Biochemist: How does an antibody grip a site that mixes charged helix side chains, greasy patches and a glycine-rich loop offering little but backbone? The target is acylphosphatase from Apilactobacillus, and the binder is an antibody Fv, numbered sequentially along each chain.

Target: MSNKSINVIVKGIVQGVGYRVTVKRIANELNIVGTVQNLKNGNVKIVAAGNSNKIEKFITLIKNNPTPFSKVDDISIESNYQNNNKYSDFKIII

Starting antibody: VH: EVQLVQSGAEVKKPGASVKVSCKASGYTFTSHVIHWVRQAPGQGLEWIGGITIILDTTVYRRKFQGRVTMTADTSTSTVYMELSSLRSEDTAVYYCARPSKPDFIDVWGQGTLVTVSS VL: DVQVTQSPSSLSASVGDRVTITCRSSQSDKYYDVIELLSWYLHKPGKAPQLLIYEASTRASGVPDRFSGSGSGTDFTLTISSLQPEDFATYYCMQFDGAPITFGQGTKVEIK

The predicted pose of the binder on its target:
């Protein structure tokens, strides 16, 4: 069961560069549940819940240009976002 | 309307270089990656590489490493692909293409035929 | 590197036939789900490739509903429910997970 939940907005070159699929891989590796989706404004929204230590590792990995073509310009994180029991896996939302 | 318009057909001799242009319009040029894909006669589609415009960083398929260079000119919203040391097997139609959401390529240039012959 | 294998390499069919083309990714990462990465393209000589299906099963804008995609894991299928004259072309699956981009070798659909 997760003990931390976050809502993340990622700005930069993060659409059309394999970013969402890479976020999903990182989440699955770290046993994190939630969602990732492209926003109309070009940003990426991530909802993530999991072990607090794994969430911190997740944040580090997703902001450090995790794909060859991506450029993360800015990342905004809201800790304590309540999404407990909403997710059982990590999914890309269209 | 998003468009990619490529330069015209080229005829080259073996050992020469070719530089194909791809002019983008209808979107923020620096906010996307441009890929290059080719098709030789009787062959399938083959990815050559791509460029992240704002970073001026490139990733090339290993088989083309050392022979291909991709550059961008933001003042003209144009990407260039230069292929050197041309061989007859480099005869192909070369496409520039742009990914869109959700991580798929849906905008293609019209293609540029490059013919390498003695 | 990831390989993407299509089957068959060619087929002959008549207008009105149901056509099925398969695509298999060599990706075996236990956290990997190719469904978000896999697209299908139609390509005719002298024209740019045309996107048909993305995310394994979602039709691109303007694509007729006779085209459908399905699959999971590493195995995917493009189906044309009733082949039309304009559908005689070469079809490619494509896996895109950042880099490299990998196309299948293509499936040529020819008139019988």
């Amino acid at each position: 069961m997760s003990n931390k939940s976050i809502n993340v907005i990622v700005k930069g070159i993060v659409q059309g560069v394999g970013y969402r699929v890479t976020v999903k891989r990182i989440a699955n590796e770290l046993n994190i549940v939630g969602t990732v989706q492209n926003l109309k404004n070009g940003n990426v929204k991530i909802v993530a819940a999991g072990n607090s230590n794994k969430i911190e590792k997740f944040i580090t990995l997703i902001k450090n240009n995790p794909t060859p073509f991506s450029k993360v310009d800015d990342i905004s994180i809201e800790s304590n976002y309540q999404n407990n029991n909403k997710y059982s896996d990590f999914k890309i939302i269209i | 309307e998003v468009q990619l318009v490529q330069s015209g057909a080229e005829v080259k001799k073996p050992g020469a270089s070719v530089k194909v242009s791809c002019k983008a319009s209808g979107y923020t040029f620096t906010s996307h990656v441009i890929h290059w894909v080719r098709q030789a006669p009787g062959q399938g589609l083959e990815w050559i590489g791509g460029i992240t415009i704002i970073l001026d960083t490139t990733v090339y398929r290993r088989k083309f490493q050392g022979r291909v260079t991709m550059t961008a000119d933001t003042s003209t919203s144009t990407v260039y692909m230069e292929l050197s040391s041309l061989r007859s097997e480099d005869t192909a139609v070369y496409y520039c293409a742009r990914p869109s959401k959700p991580d798929f390529i849906d905008v293609w240039g019209q293609g540029t035929l490059v013919t390498v012959s003695s | 590197d990831v390989q993407v294998t299509q089957s068959p390499s060619s087929l002959s069919a008549s207008v009105g036939d149901r056509v099925t083309i398969t695509c298999r990714s060599s990706q075996s990462d236990k956290y990997y789900d190719v469904i978000e990465l896999l697209s299908w393209y139609l390509h005719k000589p002298g024209k740019a490739p045309q996107l048909l299906i993305y995310e394994a099963s979602t039709r691109a804008s303007g694509v007729p509903d006779r085209f459908s995609g399905s699959g999971s894991g590493t195995d995917f299928t493009l189906t044309i429910s009733s082949l039309q004259p304009e559908d005689f072309a070469t079809y490619y699956c494509m896996q895109f997970d950042g880099a490299p981009i990998t196309f299948g070798q293509g499936t040529k659909v020819e008139i019988k």

Structural biologist: Its shape and chemistry have to suit all three surfaces at once. Every structure and outcome here is computed, not measured. Each mutant is built on and compared with the baseline, the best design so far.

Biochemist: Could heavy-chain D103I give the antibody a tighter hold?

Structural biologist: No, a far looser hold is predicted. This CDR-H3 aspartate hydrogen-bonds to the backbone of target G16, V17 and G18. An isoleucine side chain cannot accept those bonds, which probably explains why the mutant has no reliable docking position. The aspartate stays.

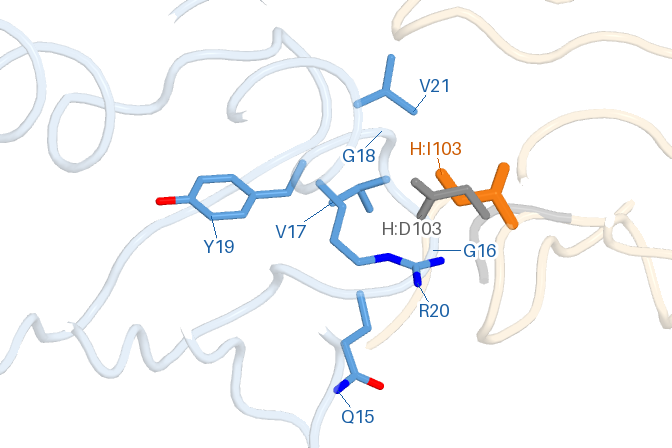
Heavy-chain D103I beside target Q15 through V21, with the old side chain gray, the new one orange and target residues blue. Only one of the repeated predictions is pictured each time, with dashes for its possible hydrogen bonds; the text follows the consensus of the predictions, so the two can differ.

Biochemist: How does heavy-chain S100N + light-chain E55W stack up against the baseline?

Structural biologist: Behind it in predicted binding. Heavy-chain S100 only grazes target G16, while light-chain E55 forms a salt bridge with target R20 and rests against I94. Losing that charge pair may be the cost, but the mutant's placement is uncertain and neither change is isolated.

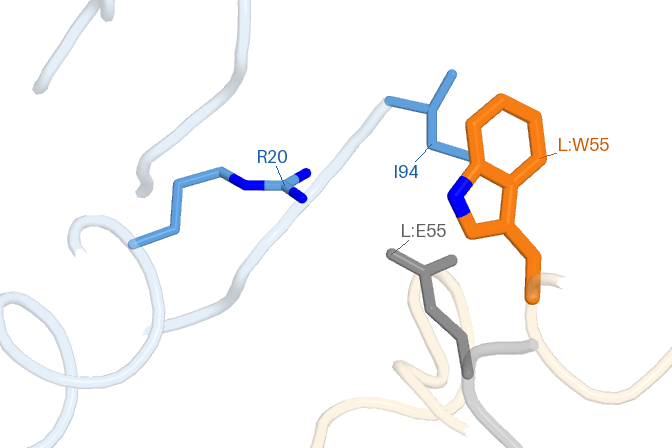
Light-chain E55W with target R20 and I94.

Biochemist: Is light-chain D33Y expected to enhance or reduce affinity?

Structural biologist: It is expected to do neither. The CDR-L1 aspartate just brushes target K24, and the tyrosine finds no lasting partner. Heavy-chain K101 gains a contact with target Q15, but the baseline stands.

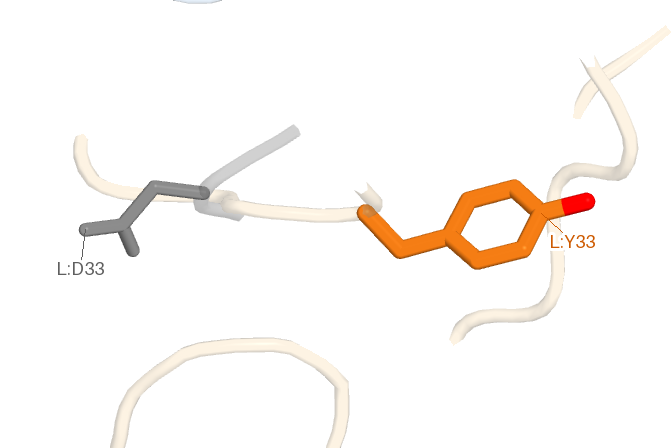
Light-chain D33Y, with the old binder laid onto the new pose and no target residue close enough to draw.

Biochemist: Should light-chain E36I + D97K bind worse than the baseline?

Structural biologist: Yes, worse in the prediction, with no dependable bound arrangement. Light-chain E36 pairs with target K24 and touches I92; light-chain D97 pairs with target R25 and touches V21. Removing both acids and adding a positive charge probably suits this basic helix poorly, though each change's share is unknown.

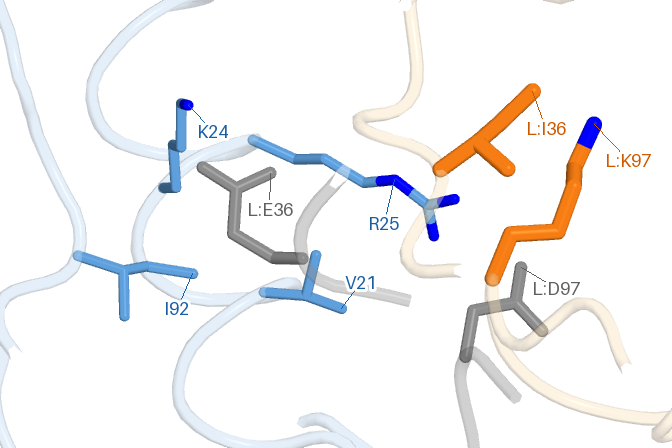
Light-chain E36I + D97K laid onto the earlier pose, with target V21, K24, R25 and I92.

Biochemist: Does binding rise after heavy-chain D103Y?

Structural biologist: No, predicted binding falls steeply, and the antibody cannot be placed with confidence. Tyrosine can hydrogen-bond, but a hydroxyl on a bulky ring seems a poor substitute for a compact carboxylate bonding to the backbone of target G16, V17 and G18.

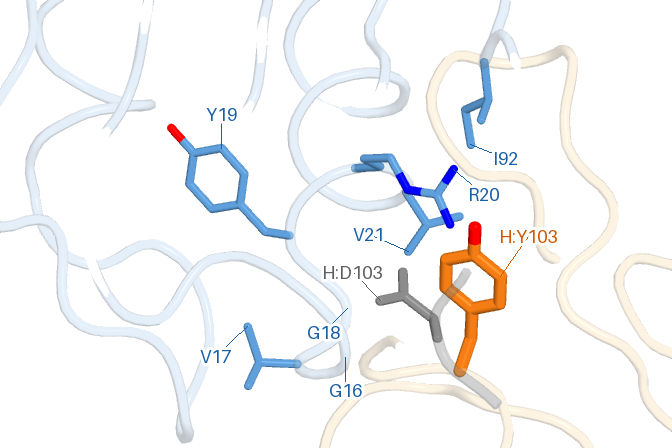
Heavy-chain D103Y laid onto the earlier pose, with target G16 through V21 and I92.

Biochemist: With heavy-chain L55Q, would binding suffer?

Structural biologist: No, it is predicted to hold steady. Glutamine keeps this CDR-H2 position against target K71 and adds a hydrogen bond to the S70 backbone, while light-chain Y31 gains contact with target R25. Losses may offset that: heavy-chain W47 and T52 let go of target F69, and light-chain D97 loses its salt bridge. Leucine stays.

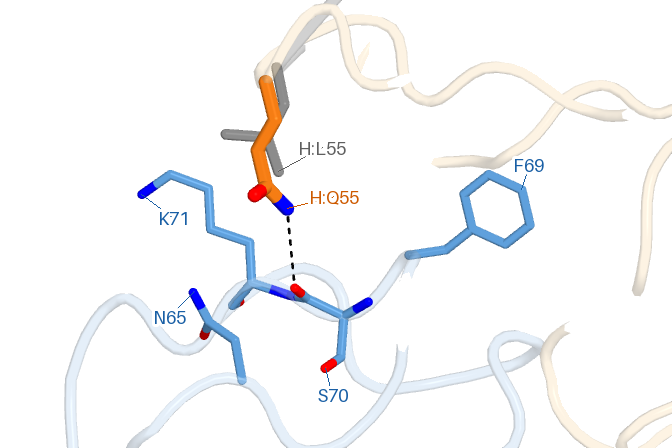
Heavy-chain L55Q with target N65, F69, S70 and K71.

Biochemist: Could heavy-chain V33Y + light-chain E36Q tighten the hold?

Structural biologist: No, the modelled hold is much looser, with no trustworthy pose. Heavy-chain V33 in CDR-H1 lies against target F69, where tyrosine may be too large. Glutamine also removes the charge that light-chain E36 offers target K24. Either or both could be responsible.

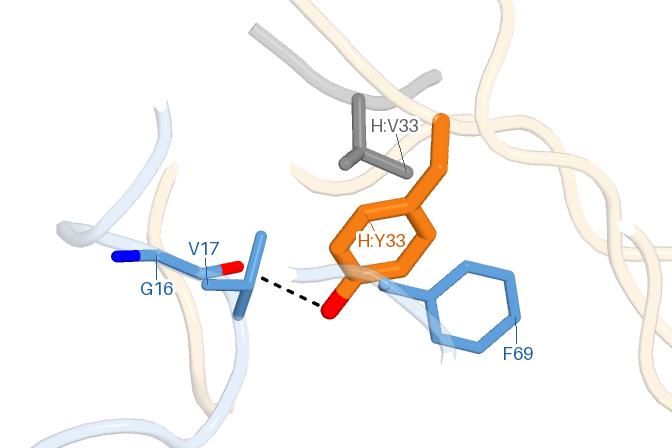
Heavy-chain V33Y with target G16, V17 and F69.

Biochemist: How does heavy-chain T52A + light-chain L37T compare with the baseline?

Structural biologist: Ahead in predicted binding, so it becomes the baseline. Heavy-chain position 52 trades a hydrogen bond to the target F69 backbone for packing against that residue, and light-chain position 37 still meets target V21. Heavy-chain L55 and T57 now reach target F69, while heavy-chain H35 and W47 lose it. Alanine may allow this repacking, but the two changes cannot be credited separately.

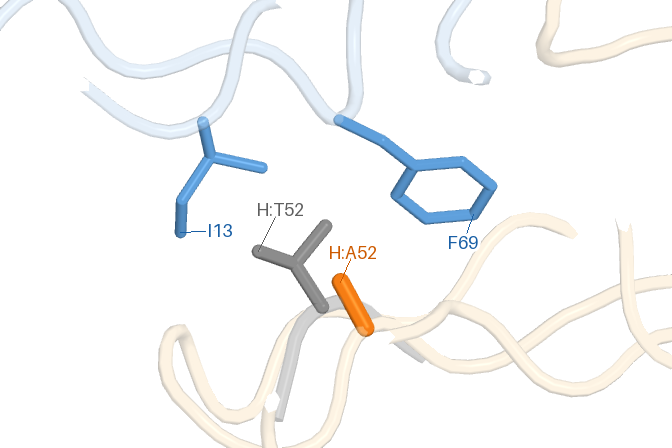
Heavy-chain T52A with target I13 and F69.

Biochemist: Would you expect heavy-chain T57V + light-chain F96L to enhance or reduce affinity?

Structural biologist: I expect a large reduction. Heavy-chain T57 touches target F69, and light-chain F96 in CDR-L3 covers target G16 and V17. Leucine may cover that loop less well than a flat ring, or the threonine hydroxyl may matter; the mutant's structure is too uncertain to tell.

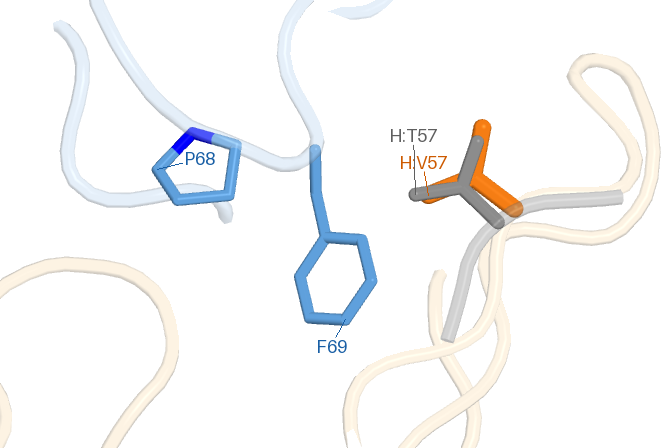
Heavy-chain T57V with target P68 and F69.

Biochemist: Should heavy-chain A52L bind worse than the baseline?

Structural biologist: Yes, far worse by prediction, with no settled docking position. Alanine already sits against target F69. Both alanine and threonine fit here, so the longer leucine probably runs out of room.

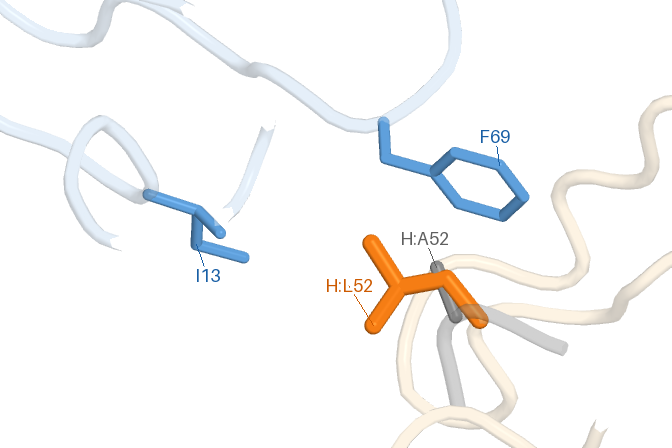
Heavy-chain A52L with target I13 and F69.

Biochemist: Does binding rise with light-chain G98Y?

Structural biologist: No, computed binding drops sharply. This CDR-L3 glycine lightly touches target V17, G18 and F69. An aromatic ring could crowd that junction or distort the antibody loop, though no reliable pose shows which.

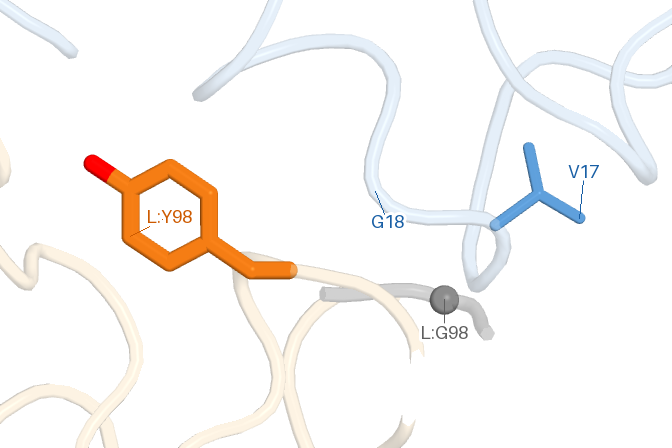
Light-chain G98Y laid onto the earlier pose, with target V17 and G18.

Biochemist: Would binding suffer with light-chain E55R?

Structural biologist: Yes, it is predicted to suffer badly, leaving the pose unresolved. The CDR-L2 glutamate contacts target I94 in this baseline and pairs with target R20 in the starting design. Arginine plausibly brings both excess bulk and charge repulsion.

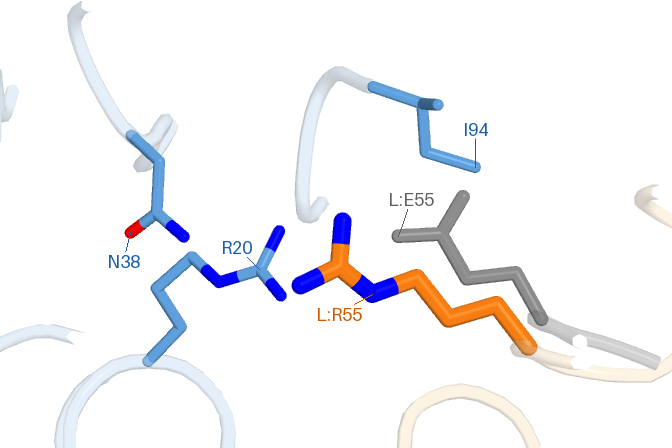
Light-chain E55R laid onto the earlier pose, with target R20, N38 and I94.

Biochemist: Could heavy-chain P102S give a tighter hold?

Structural biologist: Yes, a far tighter hold is predicted, and this becomes the baseline. Proline only skims target G16, R20 and N38, whereas serine hydrogen-bonds to R20 through its own backbone. Heavy-chain D103 also packs against target G16 again, although heavy-chain L55 loses target F69. Removing proline's ring may let CDR-H3 settle more favorably.

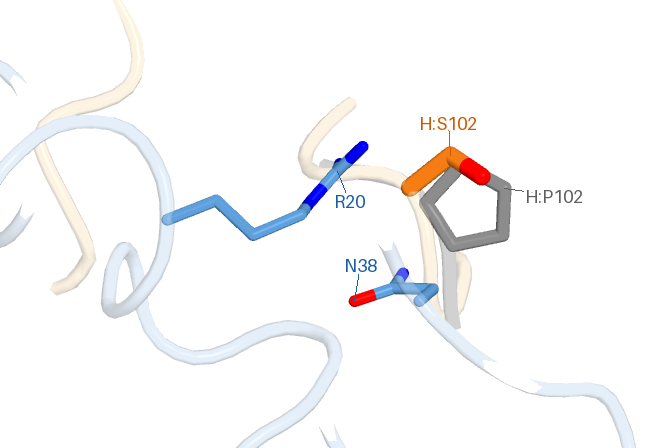
Heavy-chain P102S with target R20 and N38.

Biochemist: Where does heavy-chain G50V stand against that baseline?

Structural biologist: Far behind in predicted binding, with no convincing placement. The CDR-H2 glycine lies just within reach of target F69. Such light contact need not mean spare room, and a branched side chain probably crowds the site.

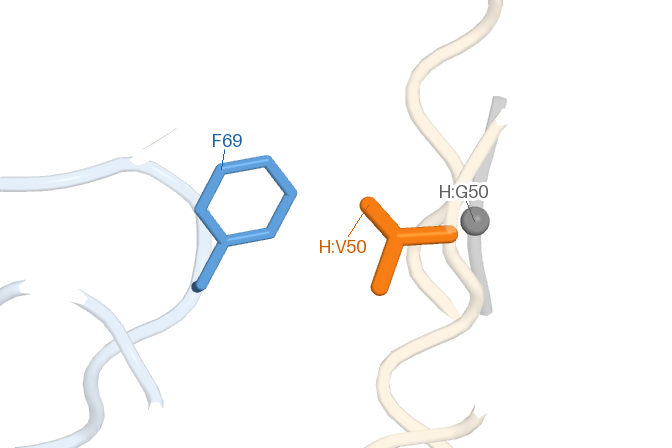
Heavy-chain G50V with target F69.

Biochemist: Is heavy-chain P99M expected to enhance or reduce affinity?

Structural biologist: It is expected to enhance it, and is carried forward. Methionine packs against target G16, which proline merely brushes. Light-chain F96 shifts from target G16 to V17, and heavy-chain T57 loses target F69. The gain may come from longer reach, a freer CDR-H3 backbone, or both.

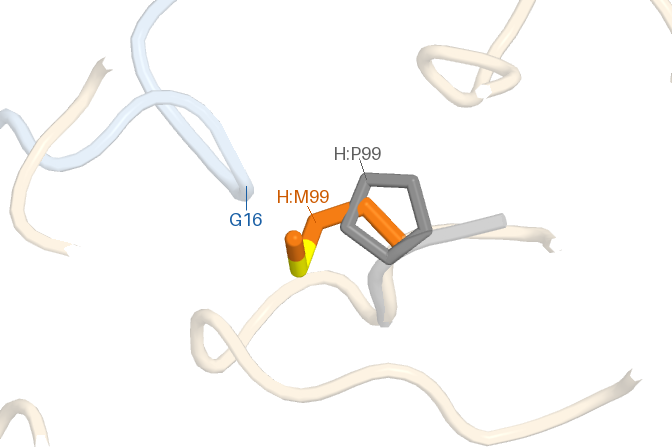
Heavy-chain P99M with target G16.

Biochemist: Should light-chain D29Q bind worse than the baseline?

Structural biologist: No, it is predicted to bind about the same. Neither residue at this CDR-L1 position engages the target consistently. The backbone of light-chain D97 gains a hydrogen bond to target T22, but the change is not kept.

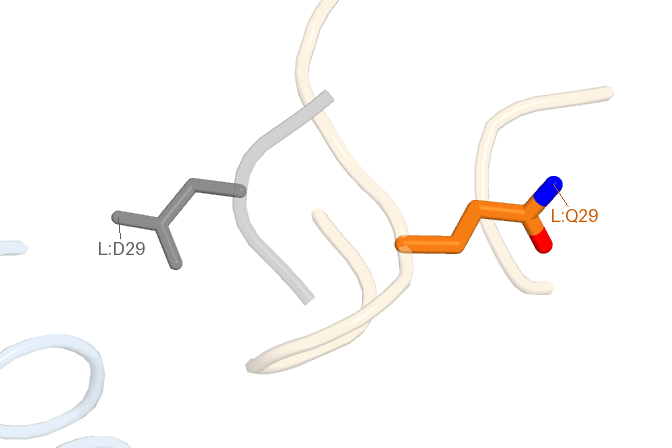
Light-chain D29Q, with the old binder laid onto the new pose and no target residue close enough to draw.

Biochemist: Does binding rise after light-chain Y31D?

Structural biologist: No, predicted binding stays flat. Tyrosine's packing on target N28 and E29 gives way to a hydrogen bond from aspartate's backbone to N28, and the light-chain D97 backbone bonds to target T22. The trade seems even, so tyrosine remains.

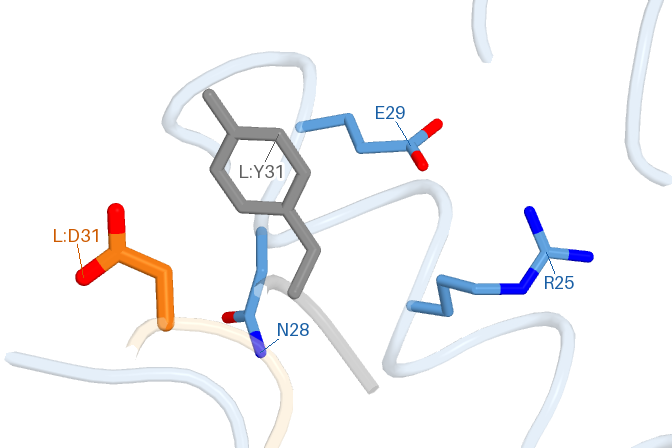
Light-chain Y31D with target R25, N28 and E29.

Biochemist: With light-chain T37A, would binding suffer?

Structural biologist: No, it is expected to hold steady. Alanine gives up threonine's contact with target V21, suggesting that this contact contributes little. The baseline is unchanged.

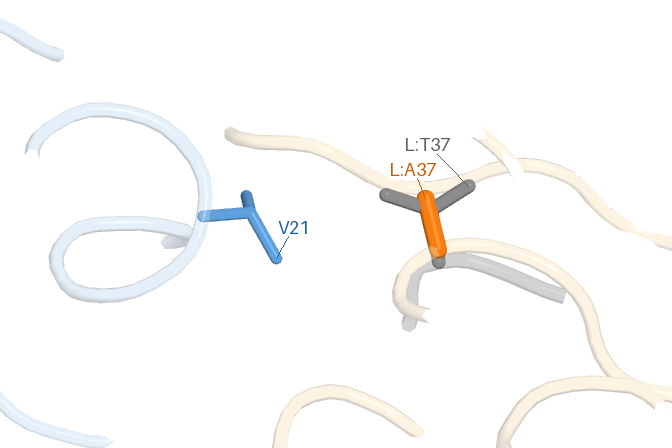
Light-chain T37A with target V21.

Biochemist: Which design comes out best overall?

Structural biologist: The one with heavy-chain T52A + P99M + P102S and light-chain L37T. It is predicted to bind far better than the start, with a confidently modelled interface.

Its sequence: VH: EVQLVQSGAEVKKPGASVKVSCKASGYTFTSHVIHWVRQAPGQGLEWIGGIAIILDTTVYRRKFQGRVTMTADTSTSTVYMELSSLRSEDTAVYYCARMSKSDFIDVWGQGTLVTVSS VL: DVQVTQSPSSLSASVGDRVTITCRSSQSDKYYDVIETLSWYLHKPGKAPQLLIYEASTRASGVPDRFSGSGSGTDFTLTISSLQPEDFATYYCMQFDGAPITFGQGTKVEIK

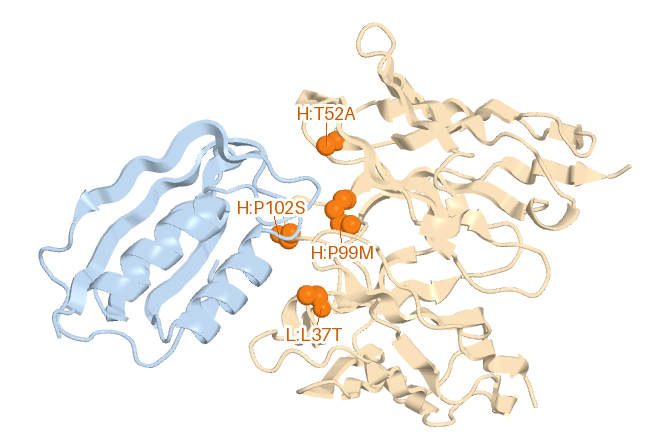
The whole final complex, with the target pale blue, the binder pale orange and side chains that differ from the start as orange spheres.

Biochemist: So what does this target want from a binder?

Structural biologist: At the glycine-rich loop, the predictions favor aspartate at heavy-chain 103, where neither isoleucine nor tyrosine substitutes. In the best design it bonds to the backbone of target V17 and G18 and forms a salt bridge with R20. Nearby, they favor methionine at heavy-chain 99 and serine at heavy-chain 102 over proline.

Around target F69, they favor small side chains, with glycine at heavy-chain 50, alanine at heavy-chain 52 and glycine at light-chain 98. Bulky replacements at each are strongly disfavored. Heavy-chain V33 and light-chain F96 supply nonpolar packing and look worth keeping, though that evidence comes from paired changes.

Facing the basic helix, they favor acids at light-chain 55 and probably 36, and argue against adding positive charge. Light-chain 29, 31, 33 and 37 and heavy-chain 55 tolerate the changes tried. An extra contact alone does not assure better predicted binding, so judge each change by what the whole interface gains and loses.